Engineer: What surface does the binder cover? The target is a heme NO-binding protein from an unclassified Paracoccus, possibly just one domain, and the binder is a 75-residue minibinder.

Target: MISFLSRSVEAFLRHTYGRTFAEGTGAAPDRQAIDGDAMGFVLPLLQAAGAQLHKPVEELTEDWAAWLARHEAVRRLLRFSGAEFRDFIAALGELPGRVRMVLPANAPPRVRVVPQGEGPQQLVVEGADIWAHFLAGMVRAMADDYGSLALVSVEGSTVMVDVSLDRFVSGRGFDLVSDVA

Starting binder: MLSEKELEFQLYVIKVLAEFLNDPEAREKIKKAFDDYIDKGISPEELKKRLGVKDEEEVAKLAEKLFMEVVFGGE

Analyst: A mostly helical patch, with hydrophobic F4, L77, F80, M101, V102 and L103 alongside charged R7, R14, E72, R76 and R98. The binder lays its first and fourth helices against it. Every structure and every effect on binding here is computed by a predictive model rather than measured.

Engineer: Take the starting binder as the parent sequence. What about Y to F at position 12 with F to I at position 20?

Analyst: Y12 rests on target F80, and F20 on target E72 and A73. The variant is predicted to diminish binding. Both replacements keep those partners and F12 adds target L77, so the contacts leave the loss unexplained.

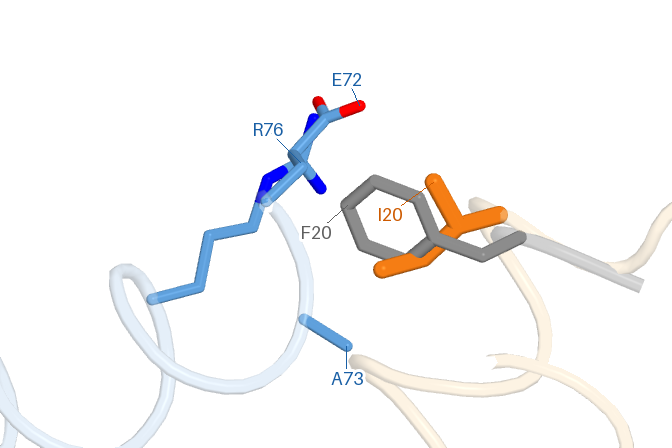
F to I at position 20 near target E72, A73 and R76, with the old side chain gray, the new one orange and the target blue. Only one of the repeated predictions is pictured each time, with dashes for its possible hydrogen bonds; a bond that most other predictions lack is treated as absent in the text.

Engineer: And V to M at position 70 with F to Q at position 72?

Analyst: V70 grazes target H71 and A73, while F72 covers target F4, R7 and S8. Together the edits are predicted to diminish binding. M70 sits more snugly and Q72 hydrogen-bonds to R7, but that probably cannot replace the ring's broad packing.

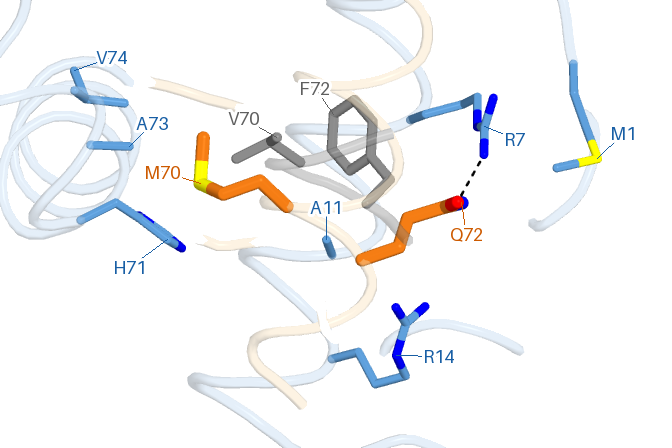
F to Q at position 72 and V to M at position 70, near target R7, H71 and A73.

Engineer: Suppose we make E to Q at position 64 and F to Y at position 72?

Analyst: E64 skims target V102, L103 and P104; F72 lies on target F4, R7 and S8. This is predicted to diminish binding sharply. The binder shifts, and Y72 finds no lasting contact. The added hydroxyl may fit poorly there.

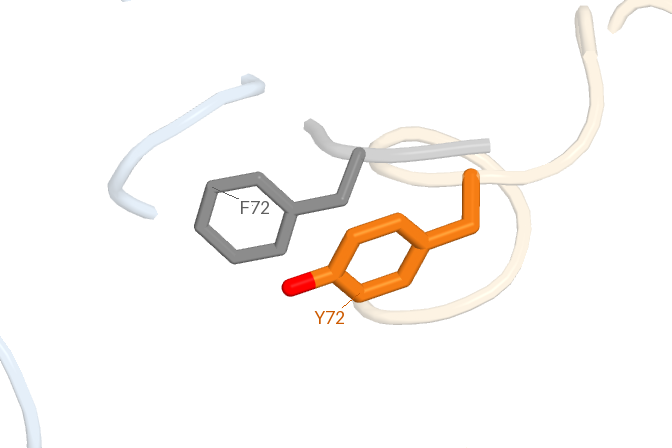
F to Y at position 72, with the old binder overlaid on the new pose.

Engineer: How about V to L at position 13 and F to Y at position 67?

Analyst: V13 contacts target L77 and V102, and F67 nestles among target F4, V74, L77, V102 and L103. The pair is predicted to diminish binding greatly. No reliable placement emerges, so I can only suspect crowding or the cost of burying a hydroxyl.

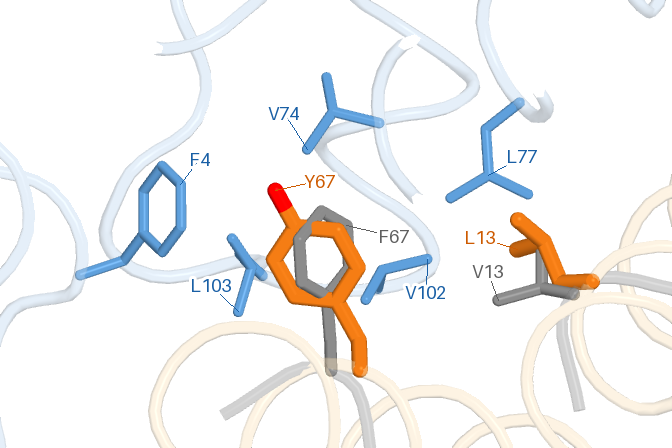
F to Y at position 67 and V to L at position 13, near target F4, L77 and V102.

Engineer: What of E to D at position 19 with V to N at position 70?

Analyst: E19 forms a salt bridge with target R76; V70 brushes target H71 and A73. These are predicted to diminish binding by a wide margin. D19 keeps the bridge and N70 meets A73, so contacts offer little explanation. Both newcomers tend to destabilize helices, which might matter.

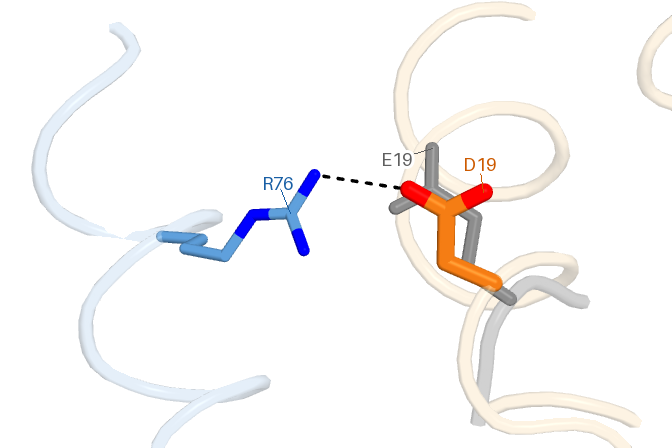
E to D at position 19, beside target R76.

Engineer: Then F to T at position 20 and M to E at position 68?

Analyst: F20 leans on target E72 and A73, and M68 on target F4 and R7. The variant is predicted to diminish binding steeply. T20 keeps its neighbors, while E68 bridges to R7 but leaves F4. An ion pair may be a poor trade for hydrophobic cover.

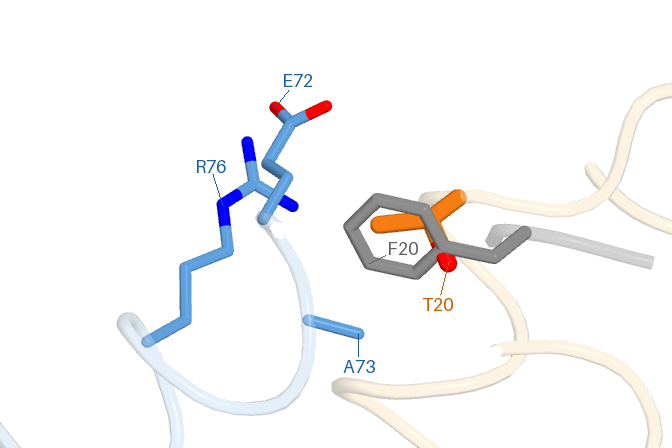
F to T at position 20, near target E72, A73 and R76.

Engineer: Consider F to Y at position 9, E to F at position 19, A to V at position 60 and E to Q at position 75.

Analyst: F9 touches target F80, R98 and M101, and A60 just reaches M101. E19 and E75 pair with target R76 and R14. The set is predicted to diminish binding. Y9 keeps its partners and V60 meets target P104, but both salt bridges vanish, a plausible cost.

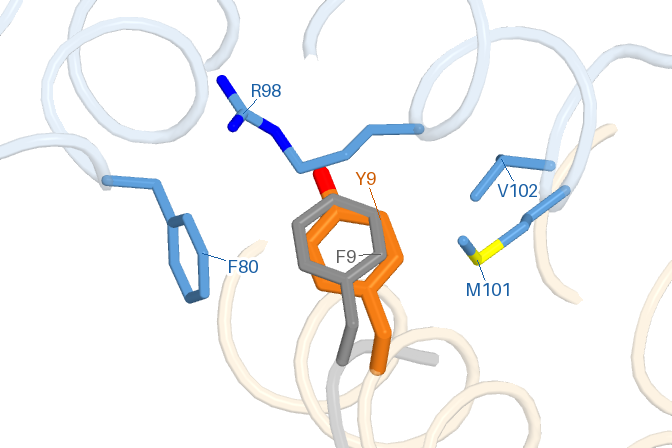
F to Y at position 9, among target F80, R98 and M101.

Engineer: What do Q to N at position 10 and M to A at position 68 do?

Analyst: Q10 hydrogen-bonds to the backbone of target M101, and M68 lies against target F4 and R7. Shortening both is predicted to diminish binding. Each now only grazes the target, and binder V71 loses F4, suggesting that reach matters.

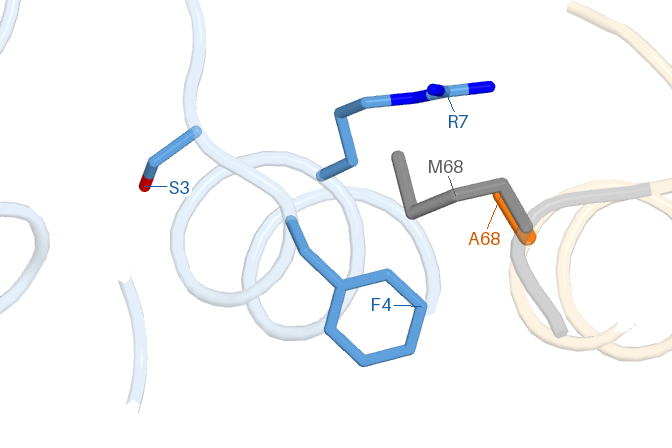
M to A at position 68, near target F4 and R7.

Engineer: And F to W at position 9 with F to L at position 67?

Analyst: F9 sits against target F80, R98 and M101; F67 against target F4, V74, L77, V102 and L103. This variant is predicted to boost binding and becomes the parent sequence. W9 keeps its partners and hydrogen-bonds to the R98 backbone, while L67 retains only F4 and L103. The indole NH, which phenylalanine lacks, may help, though neither edit appears alone.

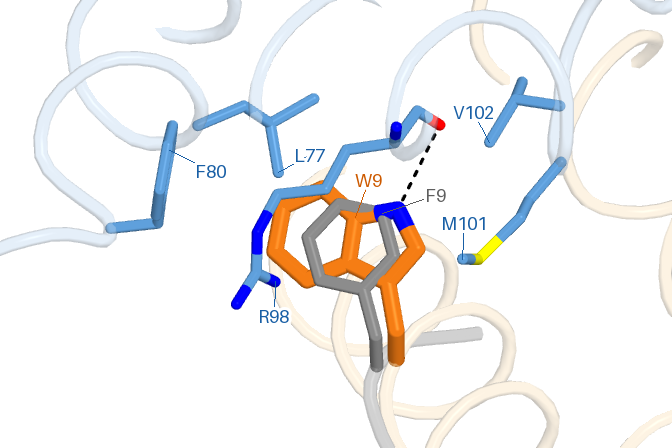
F to W at position 9, among target L77, F80, R98 and M101.

Engineer: From there, E to P at position 64 and F to Y at position 72?

Analyst: E64 now contacts target L103, and F72 spans target F4, R7, S8 and A11. The edits are predicted to diminish binding heavily. The binder moves, Y72 only skims target I2, and W9 loses its hydrogen bond. Proline may distort the helix, and tyrosine at 72 again accompanies a shift.

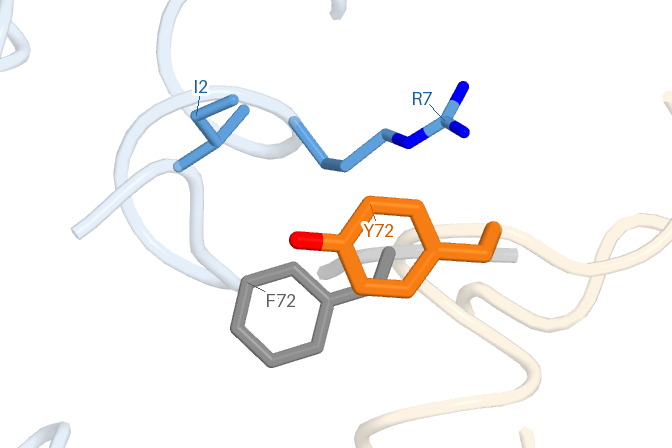
F to Y at position 72 near target I2 and R7, with the old binder overlaid on the new pose.

Engineer: What about L to F at position 17 and E to H at position 64?

Analyst: L17 touches target L77, and E64 target L103. The combination is predicted to diminish binding. Yet F17 adds target A73 and V74, and H64 adds target V102, so the contacts do not explain it.

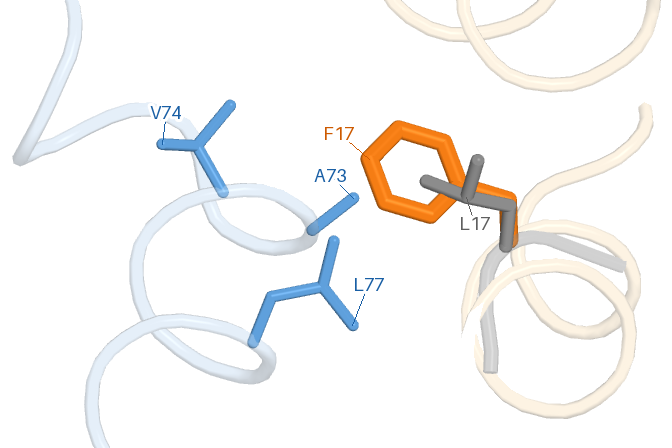
L to F at position 17, near target A73, V74 and L77.

Engineer: Take V to F at position 13, V to H at position 16, E to F at position 64 and F to S at position 72.

Analyst: On the target, V13 meets L77 and V102, V16 meets R76 and L77, E64 meets L103, and F72 covers the patch around F4. These edits are predicted to diminish binding. The binder docks differently, with F64 on target L77, R98, V99 and V102, F13 on V102, and H16 and S72 disengaged. The new ring at 64 may favor another arrangement once F72 is gone.

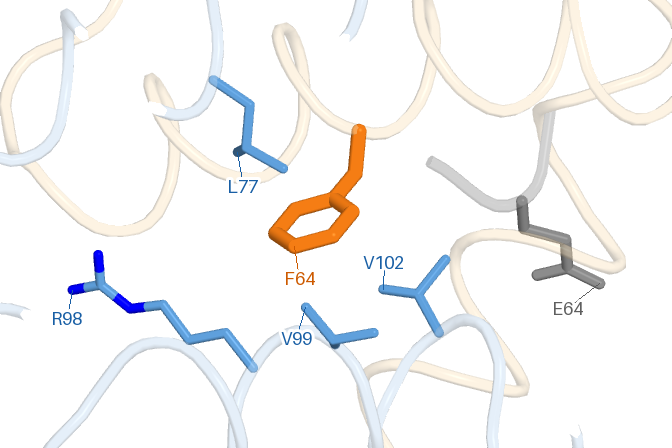
E to F at position 64 near target L77, R98, V99 and V102, with the old binder overlaid on the new pose.

Engineer: How about E to D at position 6, F to I at position 20, E to Y at position 64 and L to Y at position 67?

Analyst: The target partners are M101 for E6; E72, A73 and R76 for F20; L103 for E64; and F4 and L103 for L67. The variant is predicted to diminish binding substantially. Those contacts persist and Y67 adds target V74 and L77, but binder L17 and A63 lose their hold. A hydroxyl in this hydrophobic pocket is again a suspect.

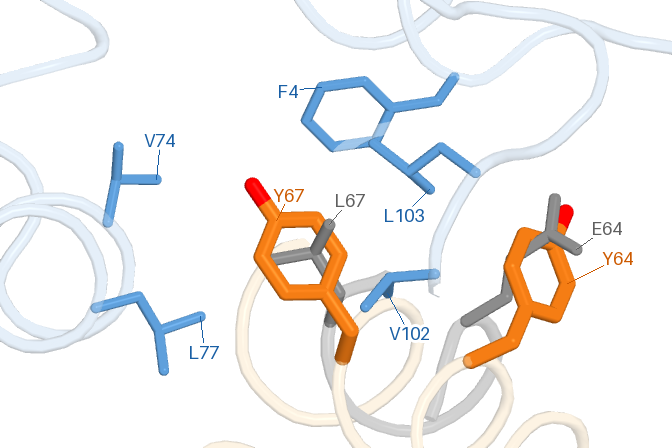
L to Y at position 67 and E to Y at position 64, near target F4, L77 and L103.

Engineer: And F to W at positions 20 and 72, E to V at position 64 and M to A at position 68?

Analyst: F20 contacts target E72, A73 and R76, and E64 target L103, while M68 and F72 share target F4 and R7. All this is predicted to diminish binding severely. The binder has no dependable placement; bulkier rings and the lost methionine could each contribute.

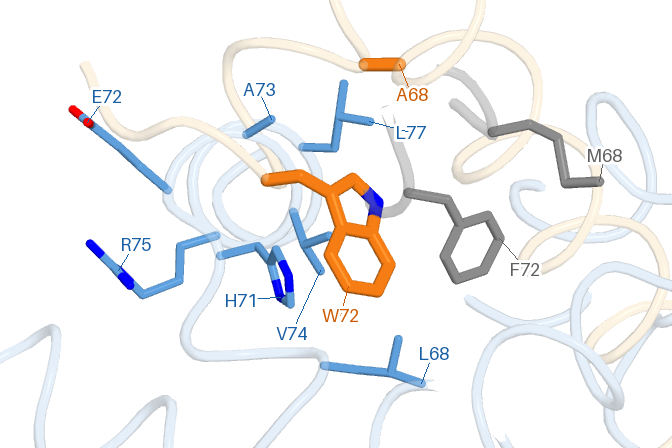
F to W at position 72 and M to A at position 68, overlaid on the parent's pose, with target H71, V74 and L77 drawn.

Engineer: What of Y to M at position 12, F to H at position 20, I to Y at position 38 and V to I at position 71?

Analyst: Y12 now just brushes target R76 and L77, F20 lies on target E72, A73 and R76, and V71 on target F4 and H71. I38 is off the interface. The set is predicted to boost binding, making it the parent sequence. M12 reaches target F80, H20 hydrogen-bonds to R76 while still touching E72 and A73, and W9 gains L77. I71 keeps H71, and Y38 stays clear. A polar ring plausibly suits that charged edge, but the credit cannot be divided.

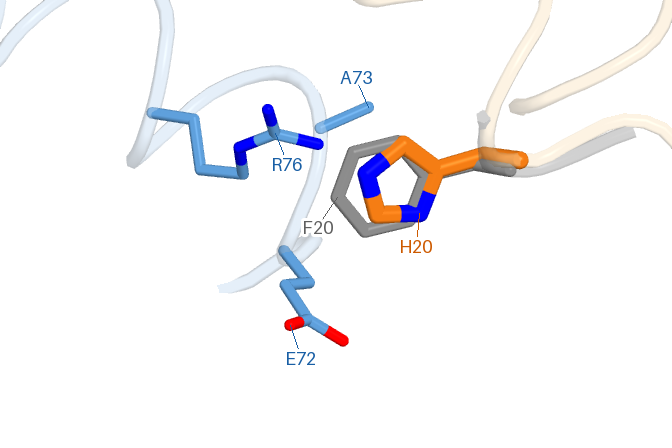
F to H at position 20, near target E72, A73 and R76.

Engineer: Then V to I at position 16 with F to K at position 34?

Analyst: V16 rests on target R76 and L77; F34, in the second helix, has no stable target contact. The pair is predicted to diminish binding. I16 keeps its partners, but W9 loses L77 and binder K15 nears R76, a possible repulsion. Lysine at 34 might also unsettle the fold.

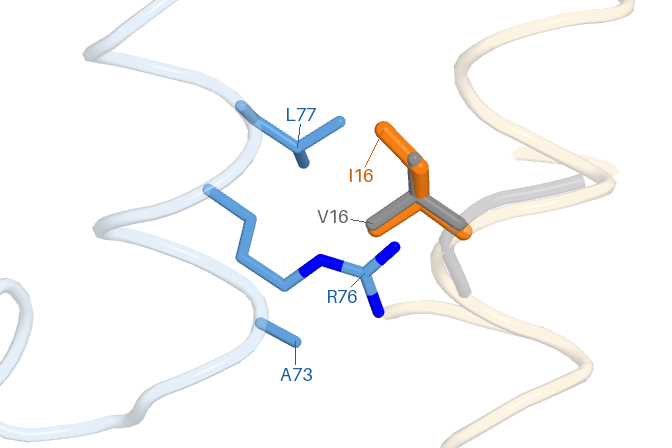
V to I at position 16, near target A73, R76 and L77.

Engineer: And F to K at position 34 with V to A at position 70?

Analyst: F34 is off the interface, and V70 grazes target A73. This is predicted to diminish binding markedly. A70 still grazes A73, but binder Q10 and H20 lose their hydrogen bonds and K15 again approaches target R76. That recurrence hints that F34 supports the fold.

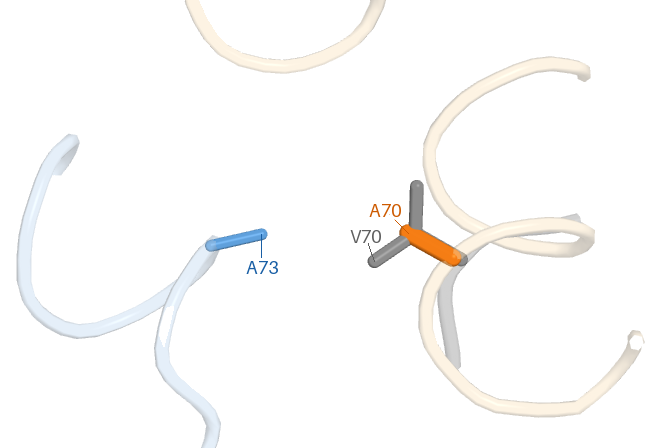
V to A at position 70, beside target A73.

Engineer: Consider W to Y at position 9, H to K at position 20, V to L at position 59 and E to Q at position 64.

Analyst: W9 touches target L77, F80, R98 and M101, bonding to the R98 backbone. H20 touches target E72 and A73 and bonds to target R76. E64 meets target M1 and L103, and V59 has no lasting partner. The variant is predicted to diminish binding strongly. Y9 keeps only F80 and R98, without the bond, Q64 keeps L103, and L59 stays clear. K20 bridges to E72 but sits near R76, whose repulsion may offset that gain.

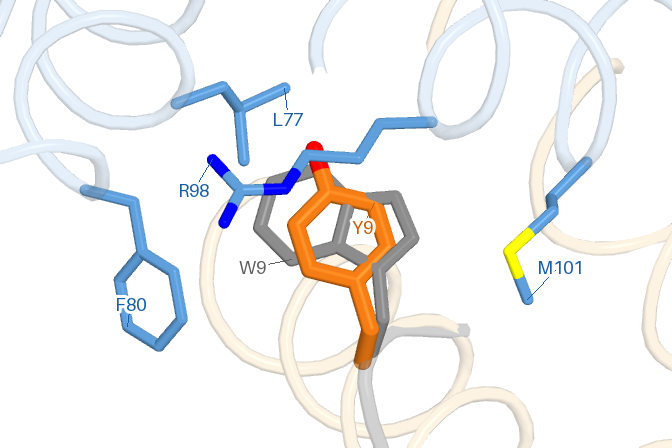
W to Y at position 9, among target L77, F80, R98 and M101.

Engineer: Which design is best overall, and what does this target want?

Analyst: The one carrying W9, M12, H20, Y38, L67 and I71, which is predicted to boost binding over the start and has a confidently modelled interface.

Best design: MLSEKELEWQLMVIKVLAEHLNDPEAREKIKKAFDDYYDKGISPEELKKRLGVKDEEEVAKLAEKLLMEVIFGGE

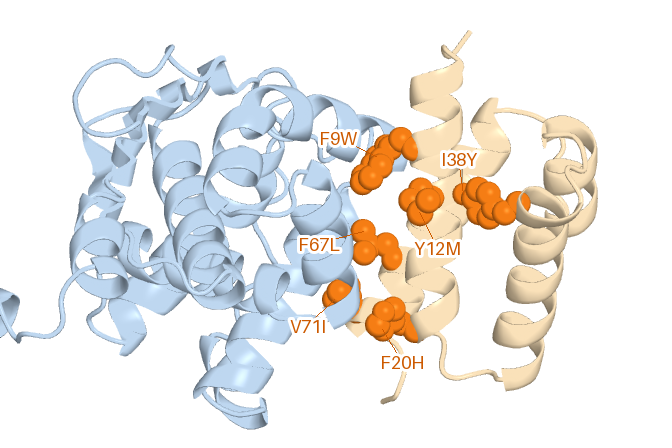
The whole final complex, target pale blue and binder pale orange, with changed side chains as orange spheres.

Analyst: On the binder's first helix, the predictions favor tryptophan at 9 and glutamine at 10 for bonds to the target's R98 and M101 backbone, and aliphatic side chains at 12, 13, 16 and 17 over target L77 and F80. Glutamate at 19 and histidine at 20 suit target R76. On the fourth helix, they favor L67, M68 and F72 around target F4, with E64 by target L103 and I71 on target H71.

Since edits always come in groups, these preferences are inferences. The predictions argue against tyrosine at 67, replacing F72, shortening M68, lysine at 34 and positive charge near target R76.